Student: The target is a chitin-binding type-2 domain-containing protein from Neoheterodontei, possibly just one domain of it: MTFLAVFAAATLLSLAHGETNCAALPDGHYSIGCKVYDVCTNHVLTTVECPINKVYNNVTKQCDYQNHVAPPCGLVRDCTHKADGSYVDLTLNCTSYYTCSHHVYFGHNFCTPGTVFDETLGTCVWPVDAKPPCGTKTP

The starting minibinder is: MEELLKELKEIAKEVKKEYEGKGLSEEEGREIAKKGLIELFEKNDQKEVIKAFEELGKAFKDDEIYHILLDAFLTVQDLEQAKRRRKQ

Modelled complex:
């Protein structure tokens, strides 16, 4: 009596709480985070893990190296309004920089631990040698 | 929290021992970390595991194996989110 009702209610609650239900969804890719996504194929669910050093690319619908993936999971940055040169990445607390050429992104590089990128010097330096906001060098 | 951080440190030590000592691939090292992390997420509140991993990172962020541990952590966190969606 109550056992069967509880069992049926638990099953319905599982479905009602947003389980990835490929039977009710179009076939396609459904992101979960940067390392895992779901795929519905013929309304059957498969969960996919990205291998180490790769993250889910929502544009290509597959795992790609971070250097080729847009934010938030990746390191690609917007160069469309940037002159040729290298630019500090403030979102990584100045510990990296990206390079633009002809308004196209050409890569993202990390500084040696402890150093920060200074756009005027065009290289990674100790914070005491970098201008604010990334460093403490007095003008 | 202190017990959870100790368990995370033991996972990190195991990965470091096997990876550096036996010349394992990064994927093999990540699989070791994933196995331990899956257990931790299953036994503990997700927010507590996240906090403990952040504390681990303070000691390990400059270590060679940190990217392996981080990749495994992010993978397991996502797997737990997928499981919670299916069970919820």
């Amino acid at each position: 009596m109550t056992f069967l009702a509880v069992f049926a209610a638990a099953t319905l609650l599982s479905l009602a709480h947003g389980e990835t239900n490929c039977a009710a969804l179009p076939d396609g890719h459904y992101s979960i985070g940067c390392k895992v996504y779901d795929v519905c194929t013929n309304h059957v669910l498969t969960t996919v893990e990205c291998p180490i050093n790769k993250v889910y690319n929502n544009v290509t619908k597959q795992c790609d190296y971070q250097n080729h993936v847009a934010p938030p999971c990746g390191l690609v940055r917007d160069c469309t309004h940037k002159a040729d040169g290298s630019y500090v990445d403030l979102t990584l607390n100045c510990t990296s920089y990206y390079t633009c050429s002809h308004h196209v992104y050409f890569g993202h590089n990390f500084c040696t631990p402890g150093t920060v990128f200074d756009e005027t010097l065009g290289t990674c330096v100790w914070p005491v040698d970098a201008k604010p906001p990334c460093g403490t060098k007095t003008p | 929290m202190e017990e959870l951080l100790k368990e995370l440190k033991e996972i990190a030590k195991e990965v470091k021992k096997e990876y550096e000592g036996k010349g394992l691939s990064e994927e093999e090292g990540r699989e070791i970390a994933k196995k331990g992390l899956i257990e931790l997420f299953e036994k503990n509140d997700q927010k507590e595991v996240i906090k403990a991993f952040e504390e681990l990172g303070k000691a390990f962020k400059d270590d060679e194996i940190y990217h392996i541990l981080l990749d495994a952590f992010l993978t397991v966190q996502d797997l737990e989110q997928a499981k919670r969606r299916r069970k919820q």

Tutor: Every structure and binding outcome here comes from a computed prediction, not a measurement.

Student: The first candidate is D78N. The binder's Asp78, in helix 4, lies against the target's Gly33 and Val36 and hydrogen-bonds to the backbone of Cys34, Lys35 and Val36. What does an amide do there?

Tutor: Predicted affinity falls. Asn78 keeps those contacts and adds a bond to the target's Asn109, while the binder settles differently. Backbone NH groups make good partners for a carboxylate, so losing the charge may weaken the same bonds.

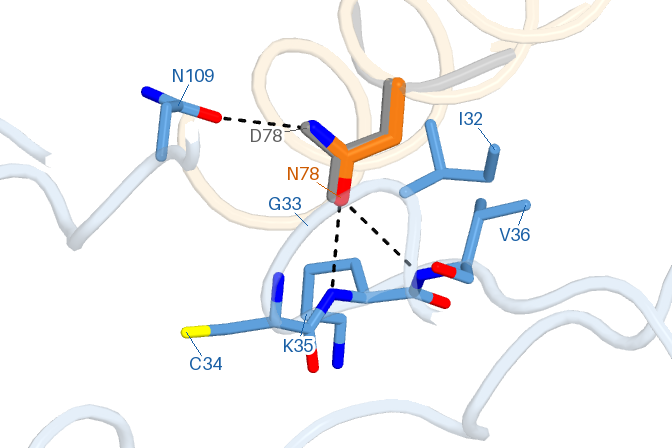
D78N near target residues Ile32 to Val36 and Asn109, with the old side chain gray, the new one orange and the target's residues blue. Each close-up shows one of several predicted models, with close polar atoms joined by dashes; only those that persist from model to model count as bonds in the text.

Student: What about R85K? The binder's Arg85 only grazes the target around Glu19, Ser31 and Ile32.

Tutor: It is predicted to be neutral. Lys85 touches the target's Ile32 and forms bonds to the backbone of Glu19 and Ser31, but these peripheral contacts seem to count for little.

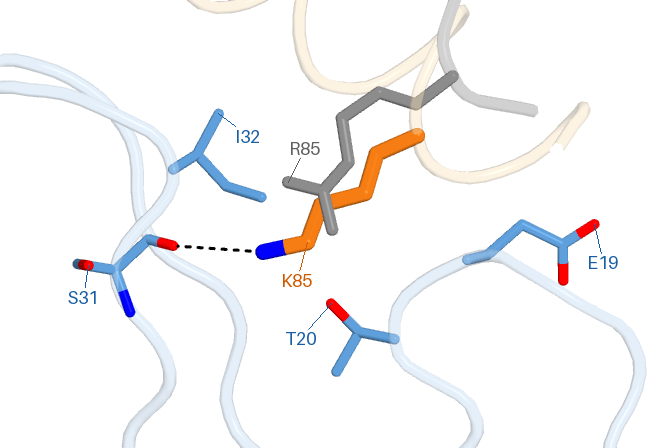
R85K beside the target's Glu19, Ser31 and Ile32.

Student: In helix 2, the binder's Arg30 bonds to the target's Cys50 backbone and rests on Pro51 and Ile52, close to the similarly charged Lys35. How does R30I fare?

Tutor: The candidate is predicted to bind more weakly. Ile30 retains only the Ile52 contact. The binder also moves, and its Glu26, Glu27 and Ile68 lose contacts with the target's Ile52 and Asn53. That wider disturbance may be the cost.

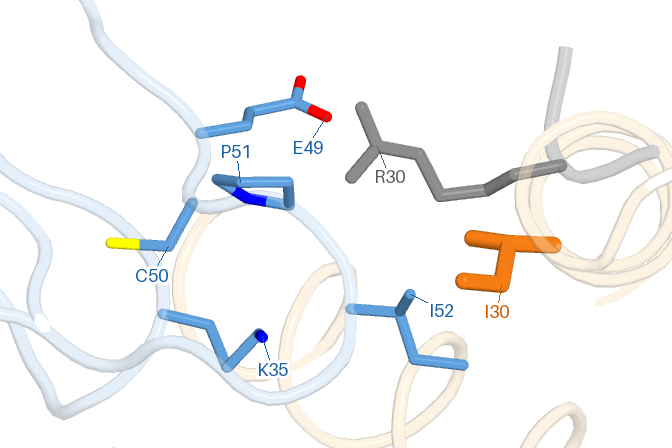
R30I with the target's Lys35, Cys50, Pro51 and Ile52.

Student: The binder's Lys34 forms a salt bridge with the target's Glu49. And K34R?

Tutor: Predicted affinity holds steady. Arg34 makes the same bridge, so either positive side chain appears to serve.

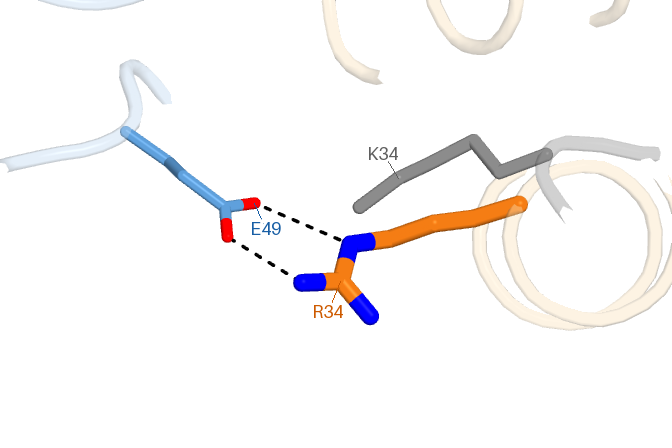
K34R opposite the target's Glu49.

Student: L79M changes a binder leucine that sits against the target's Val36 and Glu49.

Tutor: That is predicted to be tolerated. The binder shifts and Met79 meets both residues only lightly, which suggests a flexible hydrophobic side chain can do without a snug fit.

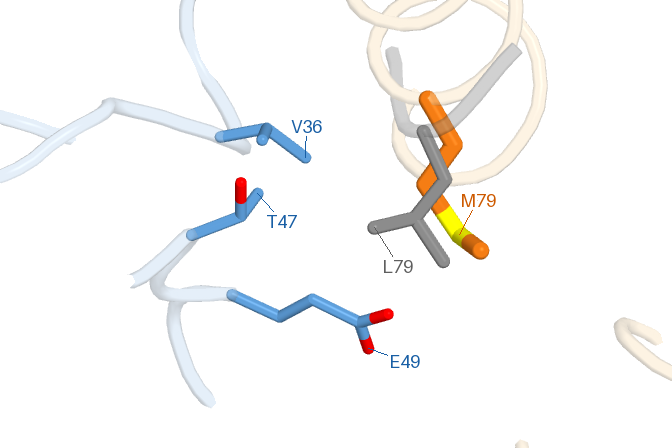
L79M near the target's Val36, Thr47 and Glu49.

Student: The binder's Gly57, in helix 3, has no consistent contact with the target. What happens with G57I?

Tutor: It is predicted to be beneficial, and it becomes the template. Ile57 only brushes the target's Phe106, but the binder repositions so that its Glu54 meets Ser101 and Phe106 of the target. The gain may come from bringing helix 3 into the interface, and replacing glycine could also steady that helix.

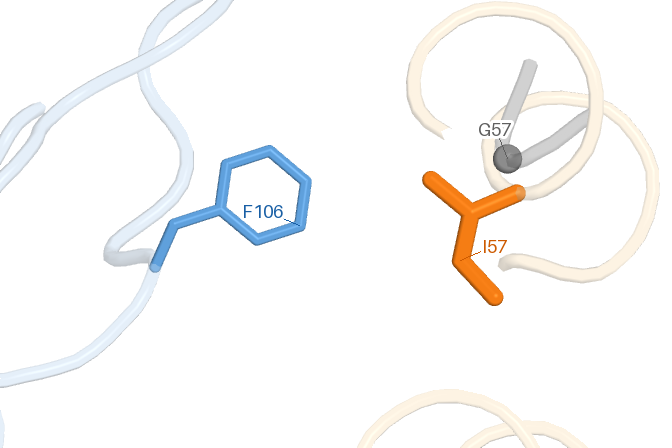
G57I beside the target's Phe106.

Student: So the binder's Glu54 now bonds to the target's Ser101 and leans on Ser101 and Phe106. What does E54G do?

Tutor: Predicted affinity rises, so the template now carries G57I+E54G. Gly54 makes little contact itself. However, the binder's Ile50 and Lys51 gain backbone hydrogen bonds to the target's Ser101 and His102, respectively, and Ile50 reaches Phe106. Removing the side chain probably lets the helix lie closer.

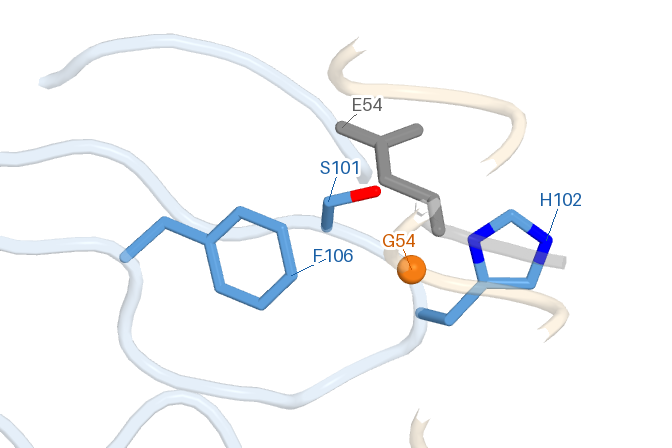
E54G facing the target's Ser101, His102 and Phe106.

Student: In this template, the binder's Asp78 holds the target's backbone from Cys34 to Val36 and also bonds to Asn109. How about D78W?

Tutor: It is predicted to be severely damaging. Trp78 gives up all those bonds and engages only the target's Ile32. The binder is displaced, and its Leu79 leaves the target's Val36. A bulky ring apparently cannot replace a carboxylate in this backbone-lined site.

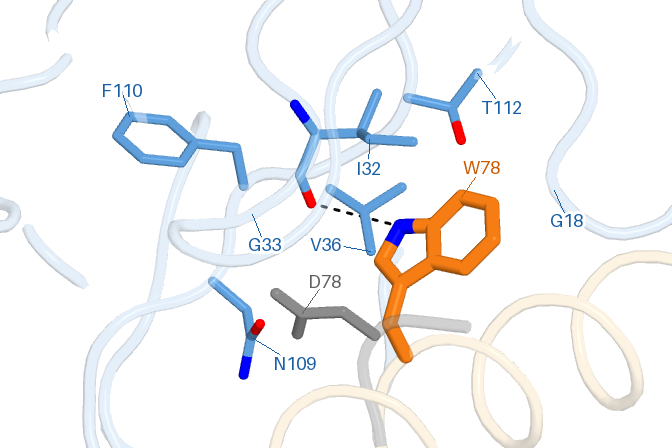
D78W among the target's Ile32, Gly33, Val36 and Asn109.

Student: The binder's Gln81 contacts the target's Ile32 and bonds to Asn109 and the Phe110 backbone. Does Q81K matter?

Tutor: The predicted effect is neutral. Lys81 keeps a bond to the target's Asn109 and finds Tyr97, while losing Ile32 and Phe110. One long hydrogen-bond donor seems able to stand in for another.

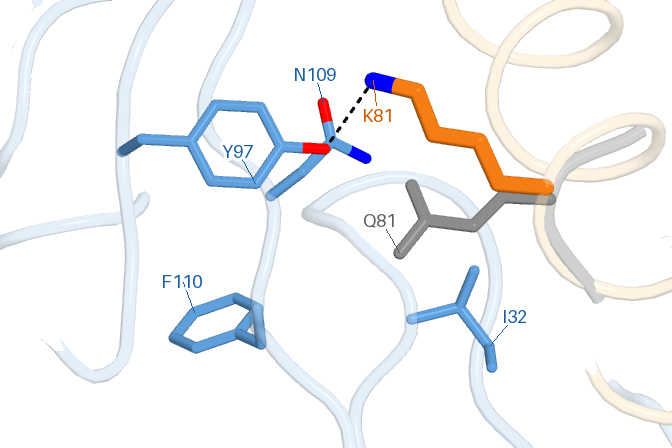
Q81K with the target's Ile32, Tyr97, Asn109 and Phe110.

Student: L79R puts a positive charge where the binder's leucine touches the target's Val36 and Glu49. What is the result?

Tutor: Predicted affinity drops sharply. Arg79 forms a salt bridge with Glu49 but loses Val36. Helix 2's contacts change too: the binder's Glu26 and Glu27 lose their hydrogen bonds to the target, and its Lys34 comes near the target's positive Lys35. Since methionine was tolerated, the likely trouble is a charge in a spot suited to hydrophobic side chains.

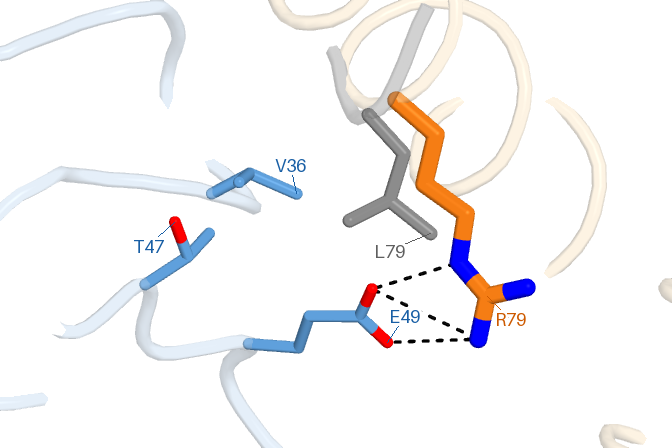
L79R near the target's Val36, Thr47 and Glu49.

Student: D78E lengthens the binder aspartate that bonds to the target's Cys34 to Val36 backbone and Asn109.

Tutor: This mutation is predicted to be tolerated. Glu78 loses Asn109 but keeps the backbone bonds and extends them to the target's Gly33. Taken with asparagine and tryptophan, that suggests the negative charge matters more than exact length.

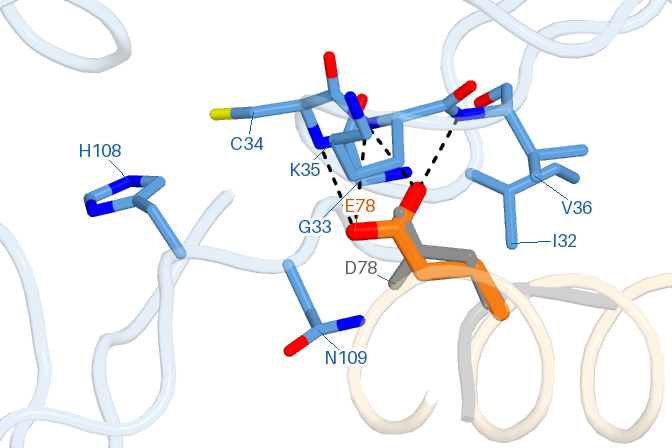
D78E alongside target residues Ile32 to Val36 and Asn109.

Student: R30E reverses the charge of the binder arginine that contacts the target's Cys50, Pro51 and Ile52, near Lys35. What follows?

Tutor: Predicted binding is about unchanged. Glu30 only skims the target's Ile52, so arginine's contacts are evidently dispensable. Relief of the repulsion from Lys35 may compensate. Isoleucine removed that charge too, though in an earlier template, and the contacts don't fully explain the difference.

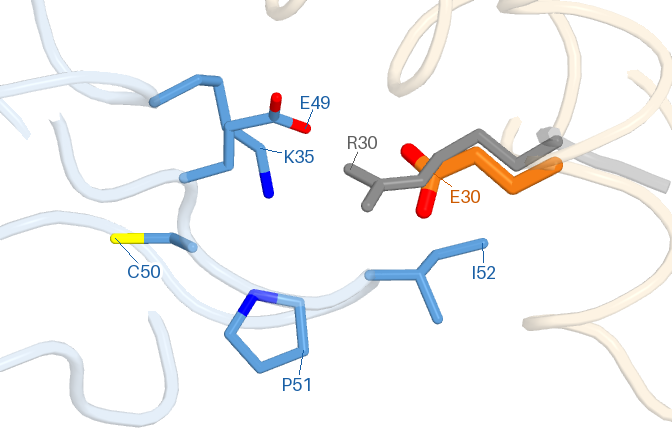
R30E with the target's Lys35, Cys50, Pro51 and Ile52.

Student: The binder's Ala82 rests against the target's Ile32. What about A82T?

Tutor: It is predicted to be neutral. Thr82 keeps that contact and adds a hydrogen bond to the target's Asp38. Such a bond may only repay the cost of taking both groups away from water.

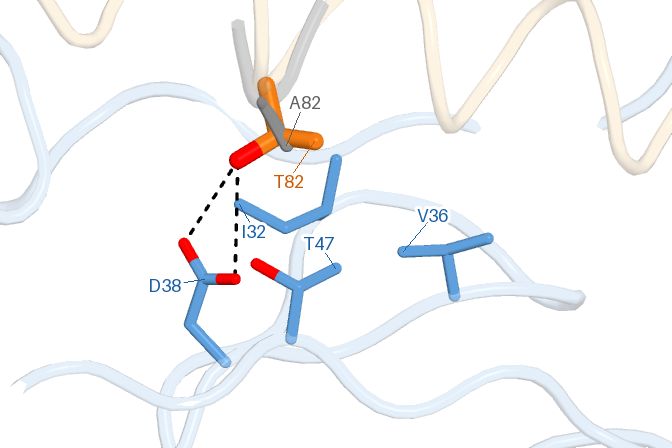
A82T near the target's Ile32 and Asp38.

Student: And K58L, where the binder's lysine lies against the target's His102?

Tutor: That is predicted to be deleterious. Leu58 finds no lasting partner, and the binder's distant Gln81 loses its bonds to the target's Asn109 and Phe110. The loss may involve the wider interface, though the contacts don't show how.

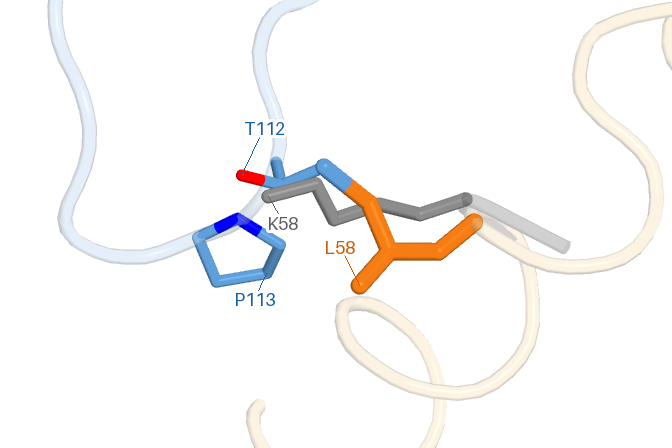
K58L with the target's Thr112 and Pro113.

Student: The binder's Glu55 also touches the target's His102. How does E55D do?

Tutor: Predicted affinity stays level. Asp55 preserves the contact and adds a hydrogen bond to His102, which may be too exposed to water to help.

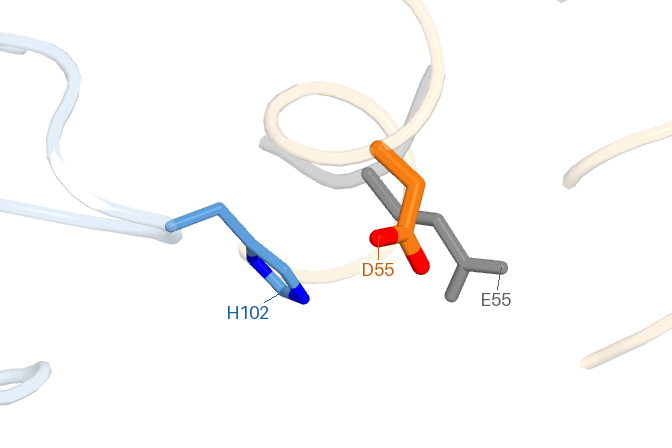
E55D beside the target's His102.

Student: What if E55I puts a hydrophobic side chain at that same His102 contact?

Tutor: It is predicted to be tolerated. Ile55 still touches the target's His102, and the binder's Lys58 gains a bond to that residue as Lys51 loses one. Position 55 seems not to need a charge.

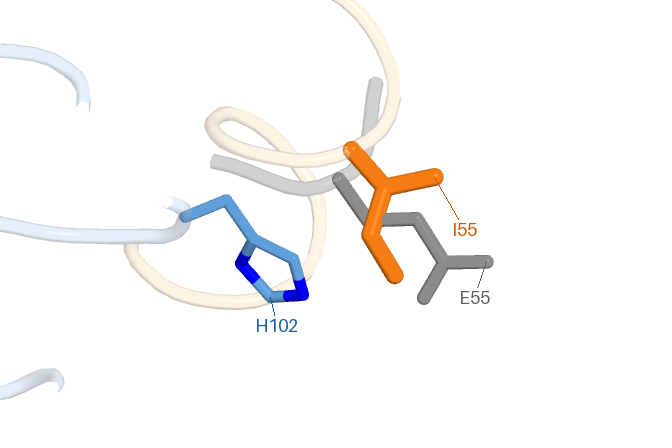
E55I next to the target's His102.

Student: F73L removes a binder ring that lies against the target's Phe106.

Tutor: The candidate is predicted to bind about as tightly as the template. Leu73 still meets Phe106, although the binder's Ile57 loses touch with the target's Val104 and Phe106. Hydrophobic contact appears sufficient at 73, with no need for a ring.

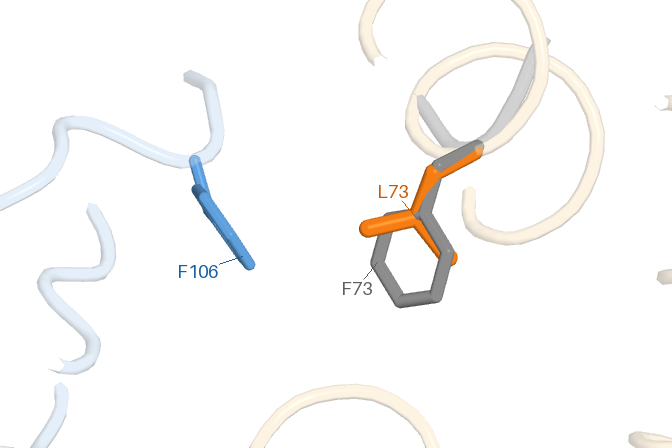
F73L against the target's Phe106.

Student: The binder's Arg85 now touches the target's Glu19 and Ile32 and bonds to the backbone of Ser31 and Phe110. What does R85A do?

Tutor: It is predicted to be neutral. Ala85 makes no regular contact, so arginine's interactions seem to bring little net benefit, perhaps because holding a flexible side chain still has its own cost.

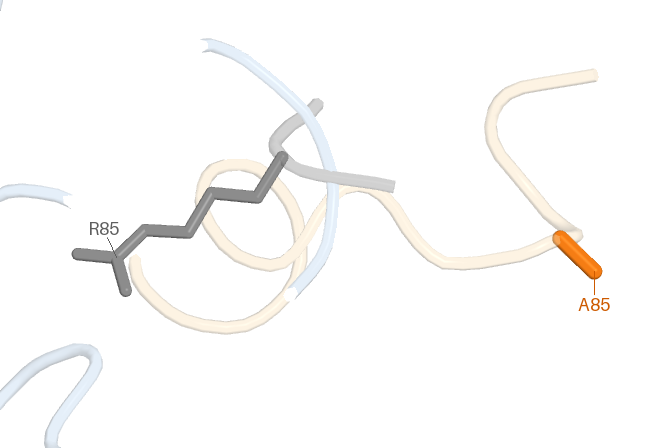
R85A, with no target residue near enough to be drawn.

Student: And R85N, replacing that same arginine and its contacts with the target's Glu19, Ser31, Ile32 and Phe110?

Tutor: It is predicted to be advantageous and joins the template. Asn85 trades those contacts for one with the target's Thr112. Alanine was neutral, so removing arginine is probably not enough. A compact polar side chain may fit beside Thr112, though that one contact is a thin explanation.

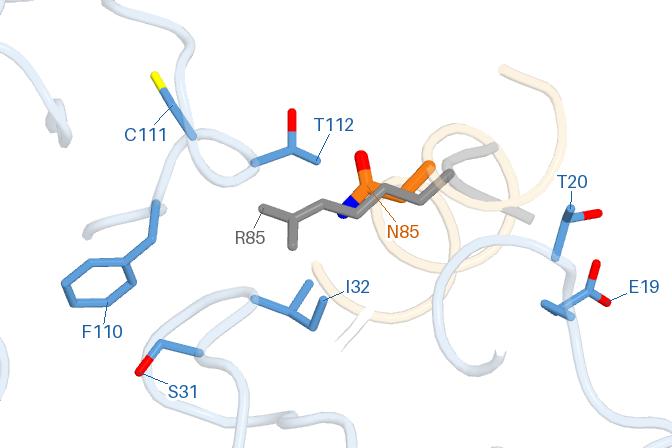
R85N among the target's Glu19, Ser31, Ile32, Phe110 and Thr112.

Student: Which design comes out best overall?

Tutor: The one carrying E54G+G57I+R85N. It is predicted to bind far more tightly than the starting design, with a confidently modelled interface. Its sequence is: MEELLKELKEIAKEVKKEYEGKGLSEEEGREIAKKGLIELFEKNDQKEVIKAFGELIKAFKDDEIYHILLDAFLTVQDLEQAKRNRKQ

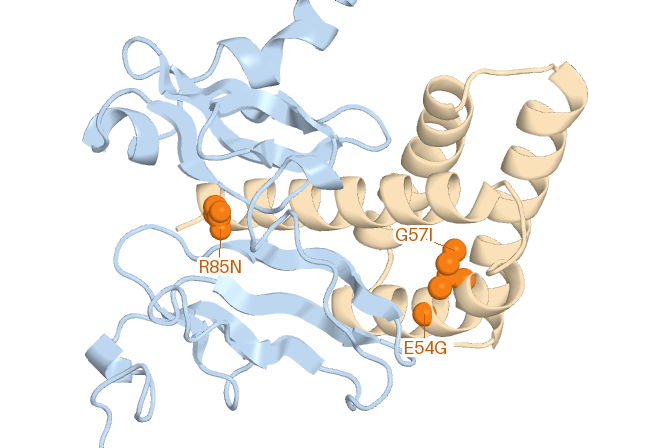
The final complex, with the target pale blue, the binder pale orange and the side chains that differ from the start as orange spheres.

Student: So what does this target want from a binder?

Tutor: In helix 4, the predictions favor a carboxylate at 78, aspartate or glutamate, facing the target's Cys34 to Val36 backbone. They favor leucine or methionine at 79 beside the target's Val36, a long hydrogen-bond donor at 81 near Asn109, and asparagine at 85 near Thr112.

In helix 3, they favor glycine at 54, isoleucine at 57 and keeping lysine at 58. The binder's Ile50, Phe53 and Ile57, with Phe73 and Leu74 from helix 4, then gather around the target's Phe106. Positions 55 and 82 accept the alternatives tried, and 73 accepts leucine.

In helix 2, lysine or arginine at 34 pairs with the target's Glu49, and arginine or glutamate suits 30. The binder's Asp71 and Arg86 form salt bridges with the target's Lys35 and Asp38, respectively, but neither is varied, so their value is untested.

The predictions argue most strongly against tryptophan at 78 and arginine at 79, and also against asparagine at 78, isoleucine at 30 and leucine at 58. An extra hydrogen bond or salt bridge does not by itself raise predicted affinity.